# Nanobody designs against the archaeal nascent polypeptide-associated complex protein

Target sequence: MLGRKMSPRALARTLKRMGITVKEIPDATEVTIRTGTEIIVIEEPKIQVMKMQGEEIFQITGKTVRKPLVVEERIEIPDEDVKLVAEQVGCSLEEAEKALIESKGDIAEAIIRLRAEKK

Starting nanobody, numbered sequentially along the chain: QVQLVESGGGSVQAGGSLRLSCAASGNISGLQVMGWFRQGPGKEREGVASIMIATGSTYYTDSVKGRFTISQDNAKNTIYLQMNSLKPEDTAMYFCAGIQLLFHQTPEGGLEVYWGRGTQVTVSS

Predicted complex (target, then binder):
């Protein structure tokens, strides 16, 4: 017998007899999926949940927006710049490197930051 | 769009065993749950056992627990019902059922239930 449309009550009864419940999440305003490279946002989602024996399957539809995952930019800092900042401020090489990373490689800014911290 | 074909029914004496098969074909993407129902003479159709295809999780009605086992072979899109220790009360027409999520078919929801034609199981005293 081929699949046919069923009334909501007949469908619910059939699902229950298979050990399944289906519900909707009516108040959801978004679904966010955070991956290793991006953030996926599904706006104004319609969400159905099918549950059997404690396991859940989600069906989600809605407008999808993809955003980059914000990561701190990795900056290559030459050793000579680290030494220059350390000499100019009178600080350790570790302190100079950290300040240069925070200043995105800008020697003058790193020196200003470090001198401001000596207060 | 999903066709379900049952096989393996027959007659057996009480205490015997039978194995039912149900093969799914057609547009089976999104088929999430398959299971077995049965209908005895003058009775309403009742659920027997079901399996969630993606995870292998199973459900059994109380009257068959410990005697019946549902299983699947995903390479063949087939489920099985191993029926052991059969009783005359198990006599029924056994129907395969499938539940499909149909993405992109309607915005109101995509759950459809498909039924096979049934296979008769008769257990004599």
């Amino acid at each position: 017998m081929l699949g046919r449309k069923m009334s909501p009550r007949a469908l619910a009864r059939t699902l229950k007899r298979m050990g399944i419940t289906v519900k909707e999440i009516p108040d959801a305003t978004e679904v966010t999926i955070r991956t290793g490279t991006e953030i996926i946002v599904i706006e104004e989602p319609k969400i159905q949940v099918m549950k059997m024996q404690g396991e859940e399957i989600f069906q989600i539809t809605g407008k999808t927006v993809r955003k980059p995952l914000v990561v701190e930019e990795r900056i290559e800092i030459p050793d000579e710049d680290v030494k220059l900042v350390a000499e100019q401020v009178g600080c350790s090489l570790e302190e100079a490197e950290k300040a240069l990373i925070e200043s995105k490689g800008d020697i003058a800014e790193a020196i200003i930051r470090l001198r401001a911290e000596k207060k | 769009q999903v066709q379900l074909v049952e096989s393996g029914g027959g007659s057996v004496q009480a205490g015997g065993s039978l194995r039912l098969s149900c093969a799914a074909s057609g547009n089976i993407s999104g088929l999430q749950v398959m299971g077995w129902f049965r209908q005895g003479p003058g009775k309403e159709r009742e659920g027997v056992a079901s399996i969630m295809i993606a995870t292998g999780s199973t459900y059994y009605t109380d009257s068959v627990k410990g005697r019946f086992t549902i299983s699947q072979d995903n390479a063949k899109n087939t489920i099985y019902l191993q029926m052991n220790s059969l009783k005359p009360e198990d006599t029924a027409m056994y129907f395969c059922a499938g539940i499909q999520l149909l993405f992109h078919q309607t915005p109101e929801g995509g759950l459809e239930v498909y039924w096979g034609r049934g296979t008769q199981v008769t257990v004599s005293s």

All structures and outcomes described here are computed predictions, not laboratory measurements.

## CDR2 and the target's loops

Design 1 introduces Tyr59Phe/Gly110Asn, and the predicted effect is neutral. In CDR2, Phe59 keeps the tyrosine's packing against target Met18, Gly19, Met52 and Gln53, suggesting that the hydroxyl is dispensable. CDR3 position 110 only grazes target Gln48 with either residue. The starting nanobody remains the parent.

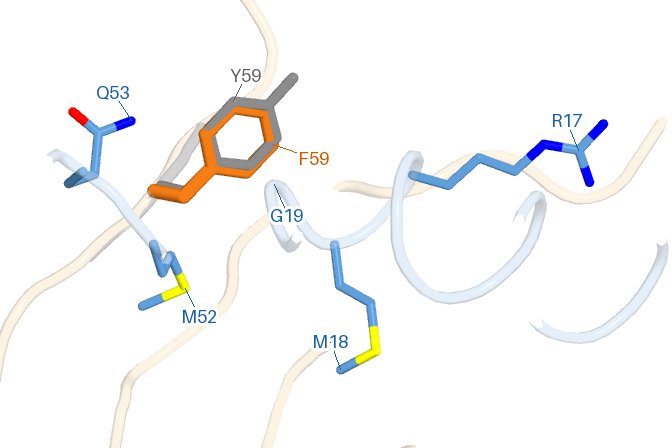
Tyr59Phe beside target Met18, Gly19, Met52 and Gln53, with the old side chain gray, the new one orange and target residues blue. Throughout, dashed lines are the polar contacts of just the one model drawn; the text counts only contacts that most of the models share.

With Thr55Val/Pro107Ser, the calculation shows no preference. Val55 still packs against target Glu55 but lacks threonine's hydroxyl and its hydrogen bond, and binder Ser57 also trades its bond to that glutamate for packing. Neither bond seems essential. CDR3 position 107 has no lasting target contact before or after.

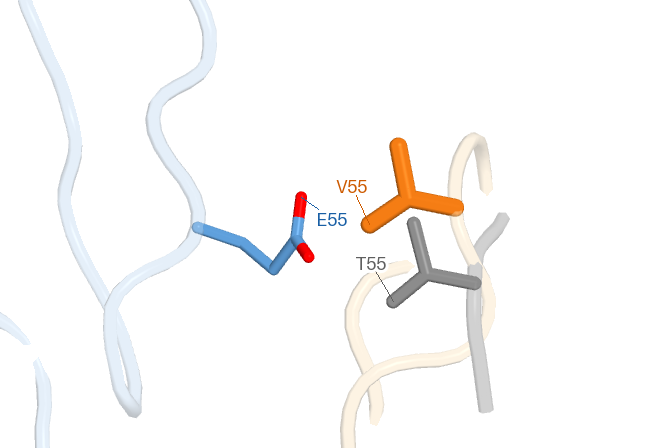
Thr55Val next to target Glu55.

Ile51Phe also leaves the prediction about level. The CDR2 isoleucine only brushes target Met52, and the larger ring finds no steady partner, so its bulk adds no packing against the target.

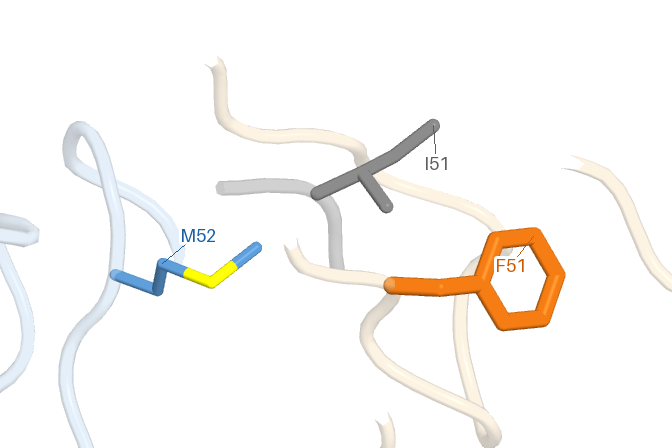
Ile51Phe near target Met52.

For Ser57Arg/Ala97Gly, the predicted effect is neutral. Arg57 replaces serine's hydrogen bond to target Glu55 with a salt bridge and packing, while Gly97, at the base of CDR3, gives up alanine's contact with target Met18. The mutations may offset each other, or neither may matter much.

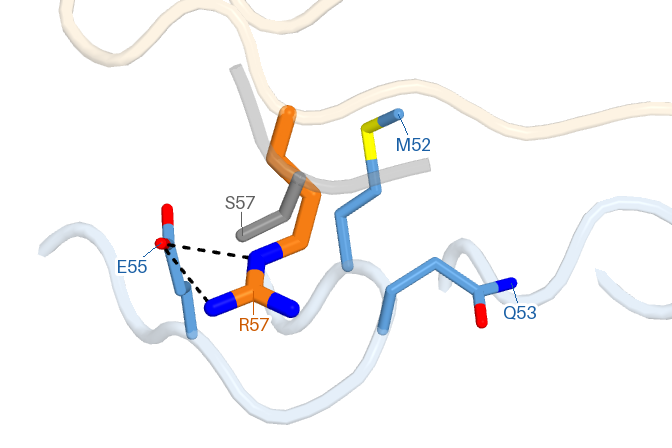
Ser57Arg with target Met52, Gln53 and Glu55.

## CDR3 along the target's strands

Phe103Glu is neither favored nor disfavored by the calculation. The binder's phenylalanine packs against target Gln59, whereas the glutamate rests on Thr61. Exchanging a ring for a charge so freely suggests that this position needs no hydrophobic anchor.

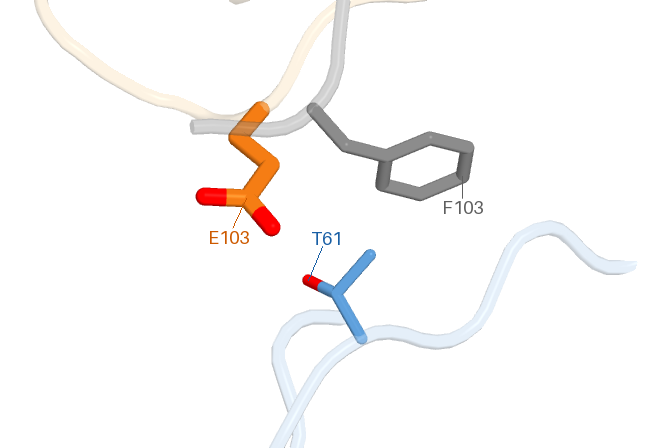
Phe103Glu beside target Thr61, with the old binder overlaid on the new pose.

Gly109Tyr makes little predicted difference. Where glycine hardly reaches target Gln48, Tyr109 forms a backbone hydrogen bond to it and packs against target Val22. The contacts do not explain why this brings no gain, and the parent is still the starting sequence.

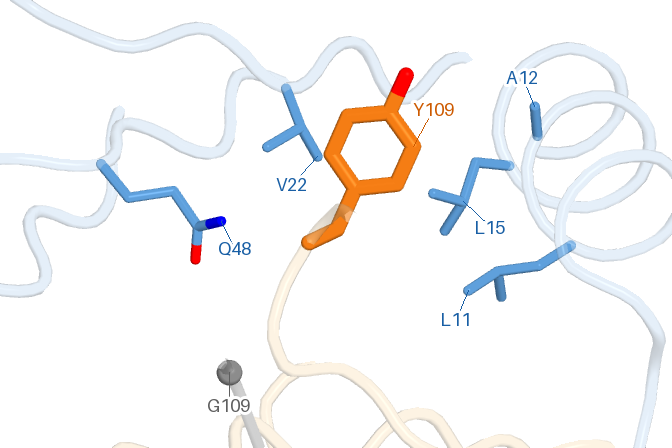
Gly109Tyr among target Leu11, Leu15, Val22 and Gln48, with the old binder overlaid on the new pose.

## The binder position facing target Met18

Ser50Asp is disfavored by the calculation and is dropped. In CDR2, Ser50 packs against target Met18 and hydrogen-bonds to its backbone; with aspartate, the complex cannot be modelled with confidence. A plausible reason is that a carboxylate cannot donate serine's hydrogen bond and is costly to bury beside a methionine.

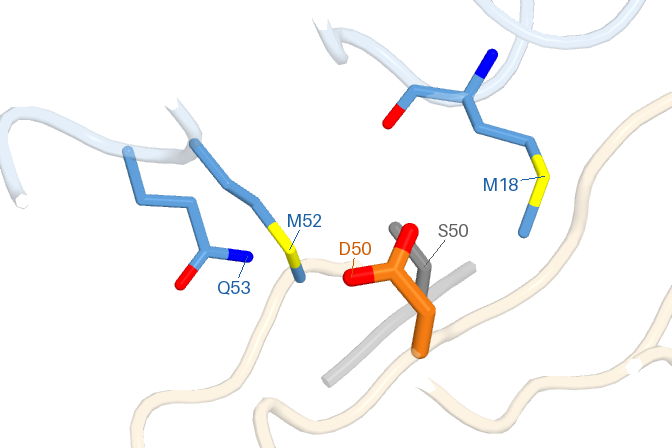
Ser50Asp with target Met18, Met52 and Gln53.

## CDR3 between helix and strands

The predicted effect of Gly109Phe/Leu111Val is positive, and this design becomes the parent. Phe109 turns a glancing contact with target Gln48 into packing across Glu24, Lys46, Ile47, Gln48 and Gln59. Position 111 moves from target Val22 to Leu11 and Met50, and binder Leu102 gains a backbone hydrogen bond to target Gln59. The loop appears to seat better, though neither mutation can be credited alone.

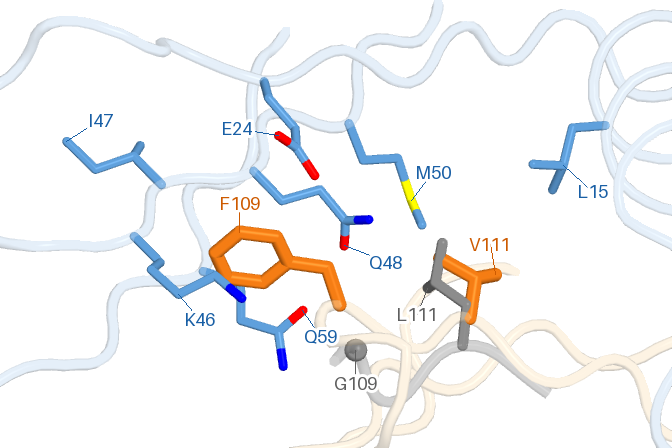
Gly109Phe/Leu111Val with target Glu24, Lys46, Ile47, Gln48, Met50 and Gln59.

On this new parent, Phe103Asn has a neutral predicted effect and is not kept. The asparagine loses the ring's packing against target Gln59 and makes no steady contact of its own, again suggesting that the ring contributes little.

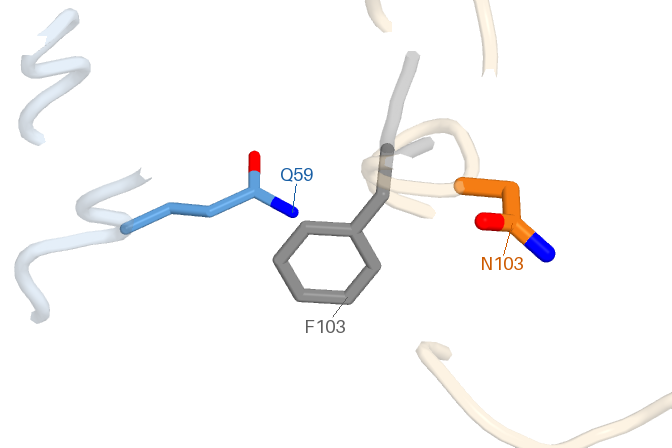
Phe103Asn near target Gln59.

Ile99Val/Phe103Asn is favored by the calculation, and both mutations pass into the parent. Val99 retains isoleucine's contacts with target Leu15 and Met18 and, in this model, touches Ile20 instead of Met50. Asn103 only skims target Gln59 and Thr61. Since Phe103Asn alone is neutral, the valine probably makes the difference, perhaps because a shorter hydrophobic side chain fits more easily against the helix.

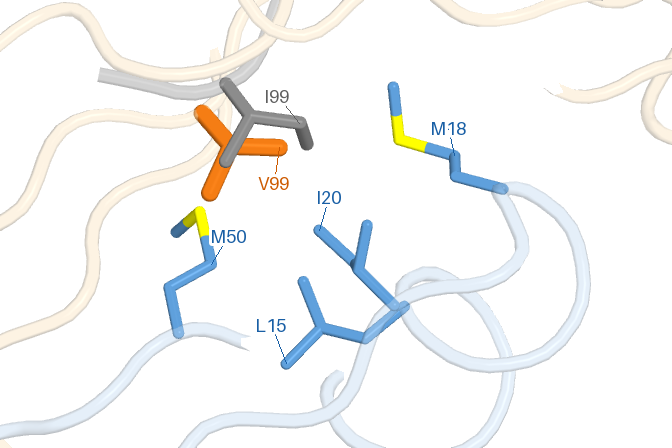
Ile99Val against target Leu15, Met18, Ile20 and Met50.

## CDR1, CDR2 and the patch around target Met50

For Val33Ala, the predicted effect is positive, giving the next parent. The CDR1 valine packs against target Ile20 and Met50, and alanine keeps only Met50. Meanwhile, binder Gln32 gains a hydrogen bond to target Gln59, and binder Met52 gains packing against target Met50 and Lys51. Removing bulk may let these neighbors settle closer to the strands.

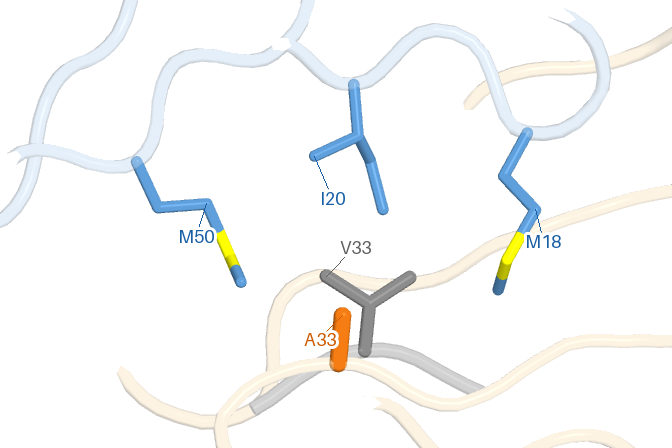
Val33Ala with target Met18, Ile20 and Met50.

The calculation disfavors Met52Phe/Thr58Trp. Binder Phe52 keeps the methionine's contacts with target Met50, Lys51, Met52 and Ile57 and adds Ile20 and Glu55, while position 58 stays at the margin. However, binder Gln32, Ala33 and Leu101 lose packing against target Ile57, Met50 and Val22, respectively. The added bulk may displace neighboring loops, although the two mutations are not tested separately.

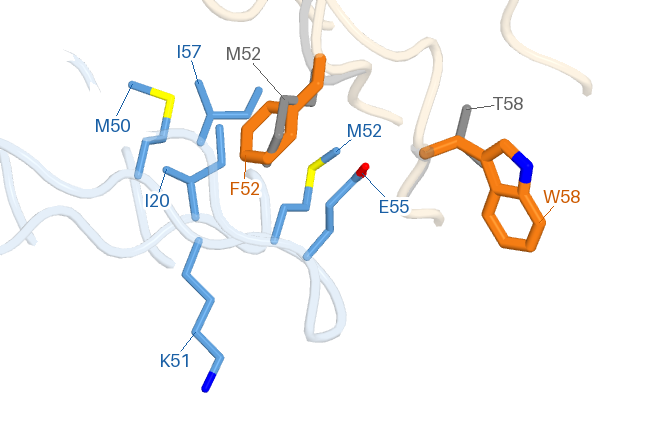
Met52Phe/Thr58Trp with target Ile20, Met50, Lys51, Met52, Glu55 and Ile57.

Ala33Ser/Leu101Ile has a negative predicted effect and is also set aside. The more polar Ser33 loses alanine's packing against target Met50. In CDR3, Ile101 still touches target Met50 and Gln59 but loses leucine's contacts with Val22 and Gln48 and its backbone hydrogen bond to Gln59. Either the new hydroxyl or isoleucine's branching near the backbone could spoil the fit.

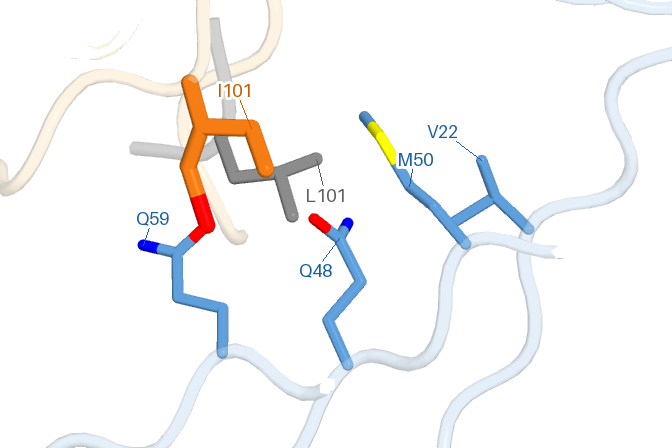
Leu101Ile against target Val22, Gln48, Met50 and Gln59.

## CDR3 and the neighboring CDR1 position

Asn103Thr/Thr106Glu comes out level in the calculation, so the parent stays. Thr103 adds target Gln59 to the asparagine's contact with Thr61, though binder Gln32 loses its hydrogen bond to Gln59. Thr106 scarcely meets target Lys46, and Glu106 forms no lasting contact despite its complementary charge.

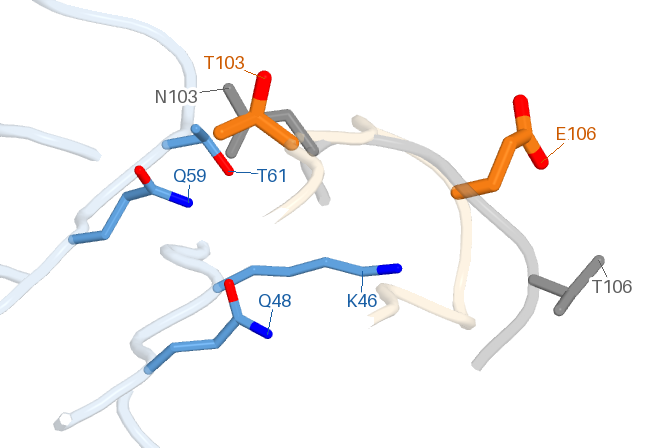
Asn103Thr/Thr106Glu near target Lys46, Gln48, Gln59 and Thr61.

The predicted effect of Phe109Asn is neutral. In the current parent, Phe109 lies against target Lys5 rather than the strands, and asparagine only grazes that lysine. Whatever the ring contributed when introduced, it now appears dispensable, although the parent retains it.

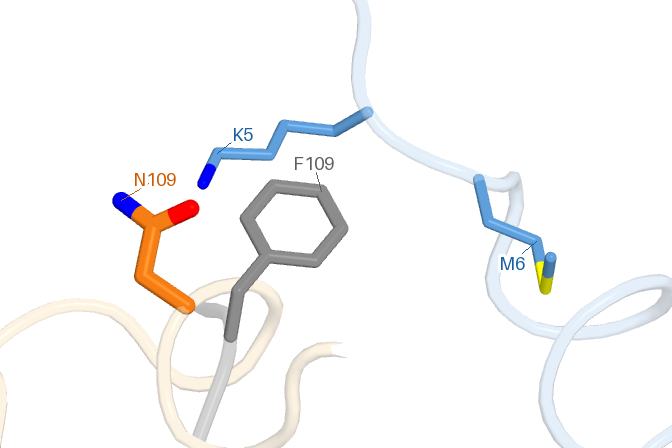
Phe109Asn beside target Lys5 and Met6.

Leu101Asn is disfavored by the calculation. Asn101 hydrogen-bonds to target Gln48 and Gln59 but gives up leucine's packing against Val22, Gln48 and Met50. Binder Ala33 and Val99 also lose contact with target Met50. The new polar bonds apparently cannot replace the hydrophobic packing around that methionine.

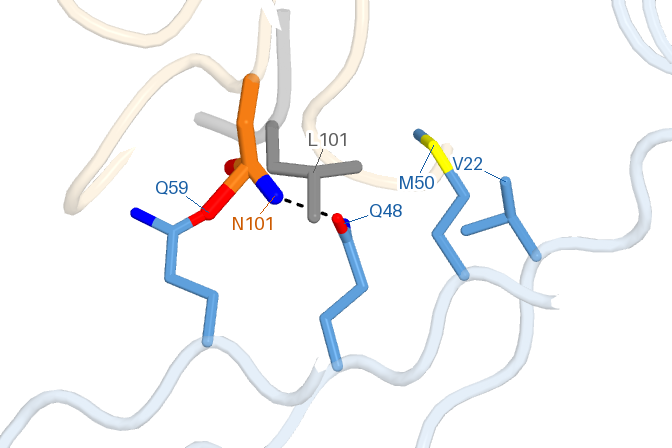
Leu101Asn with target Val22, Gln48, Met50 and Gln59.

With Gly35Leu/Phe109Pro, the predicted effect is strongly negative. In CDR1, Gly35 barely reaches target Met18, whereas Leu35 presses against Leu15, Met18 and Ile20. Pro109 contacts target Val22 and Lys23 instead of Lys5. The whole pose shifts, and binder Gln32, Ala33 and Phe37 lose packing against target Ile57, Met50 and Arg17, respectively. Leucine may crowd the interface, proline may constrain CDR3, or both.

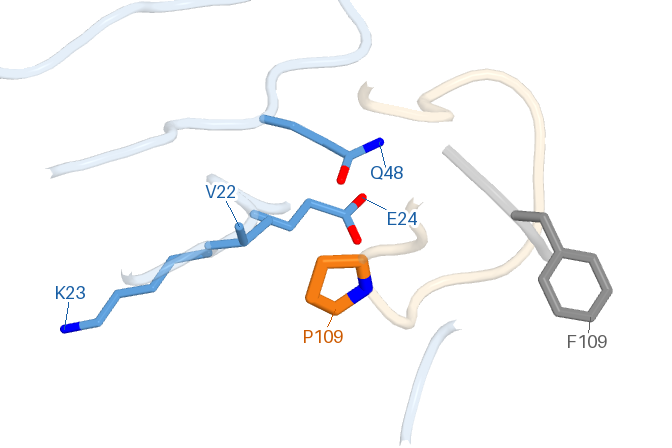
Phe109Pro with target Val22, Lys23, Glu24 and Gln48, with the old binder overlaid on the new pose.

## The complete interface

The best design carries Val33Ala/Ile99Val/Phe103Asn/Gly109Phe/Leu111Val. The calculation strongly favors it over the starting nanobody, with moderate confidence in the modelled interface.

Final sequence: QVQLVESGGGSVQAGGSLRLSCAASGNISGLQAMGWFRQGPGKEREGVASIMIATGSTYYTDSVKGRFTISQDNAKNTIYLQMNSLKPEDTAMYFCAGVQLLNHQTPEFGVEVYWGRGTQVTVSS

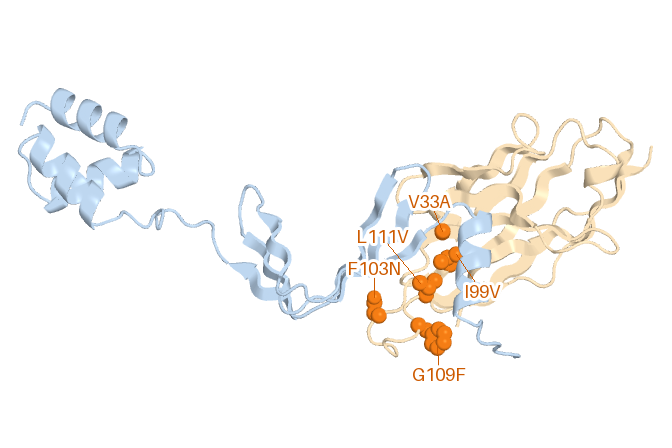
The final complex, with the target pale blue, the binder pale orange and side chains that differ from the start shown as orange spheres.

The predictions favor close hydrophobic packing over the target's helix and strands, centered on Met18 and Met50. On the binder, that means alanine at 33, valine at 99 and leucine at 101, which also makes a backbone hydrogen bond to target Gln59. Binder Val111 covers target Leu11 and Val22, and flexible binder Met52 spans target Met50 to Met52 and Ile57.

Against target Met18, the predictions favor the small hydrogen-bond donor Ser50, with either aromatic residue tried at binder position 59. Framework Phe37, Arg45 and Trp115 also contact the helix, but their importance is untested. Binder positions 103 and 109 tolerate polar side chains, and strengthening the pairing with target Glu55 shows no clear predicted benefit.

The clearest mutations to avoid are aspartate at 50 and asparagine at 101. Bulk at 35, 52 or 58, serine at 33, isoleucine at 101 and proline at 109 also warrant caution, though each is disfavored only as part of a pair. At the center of this interface, the predictions favor modest side chains that leave room for their neighbors to pack.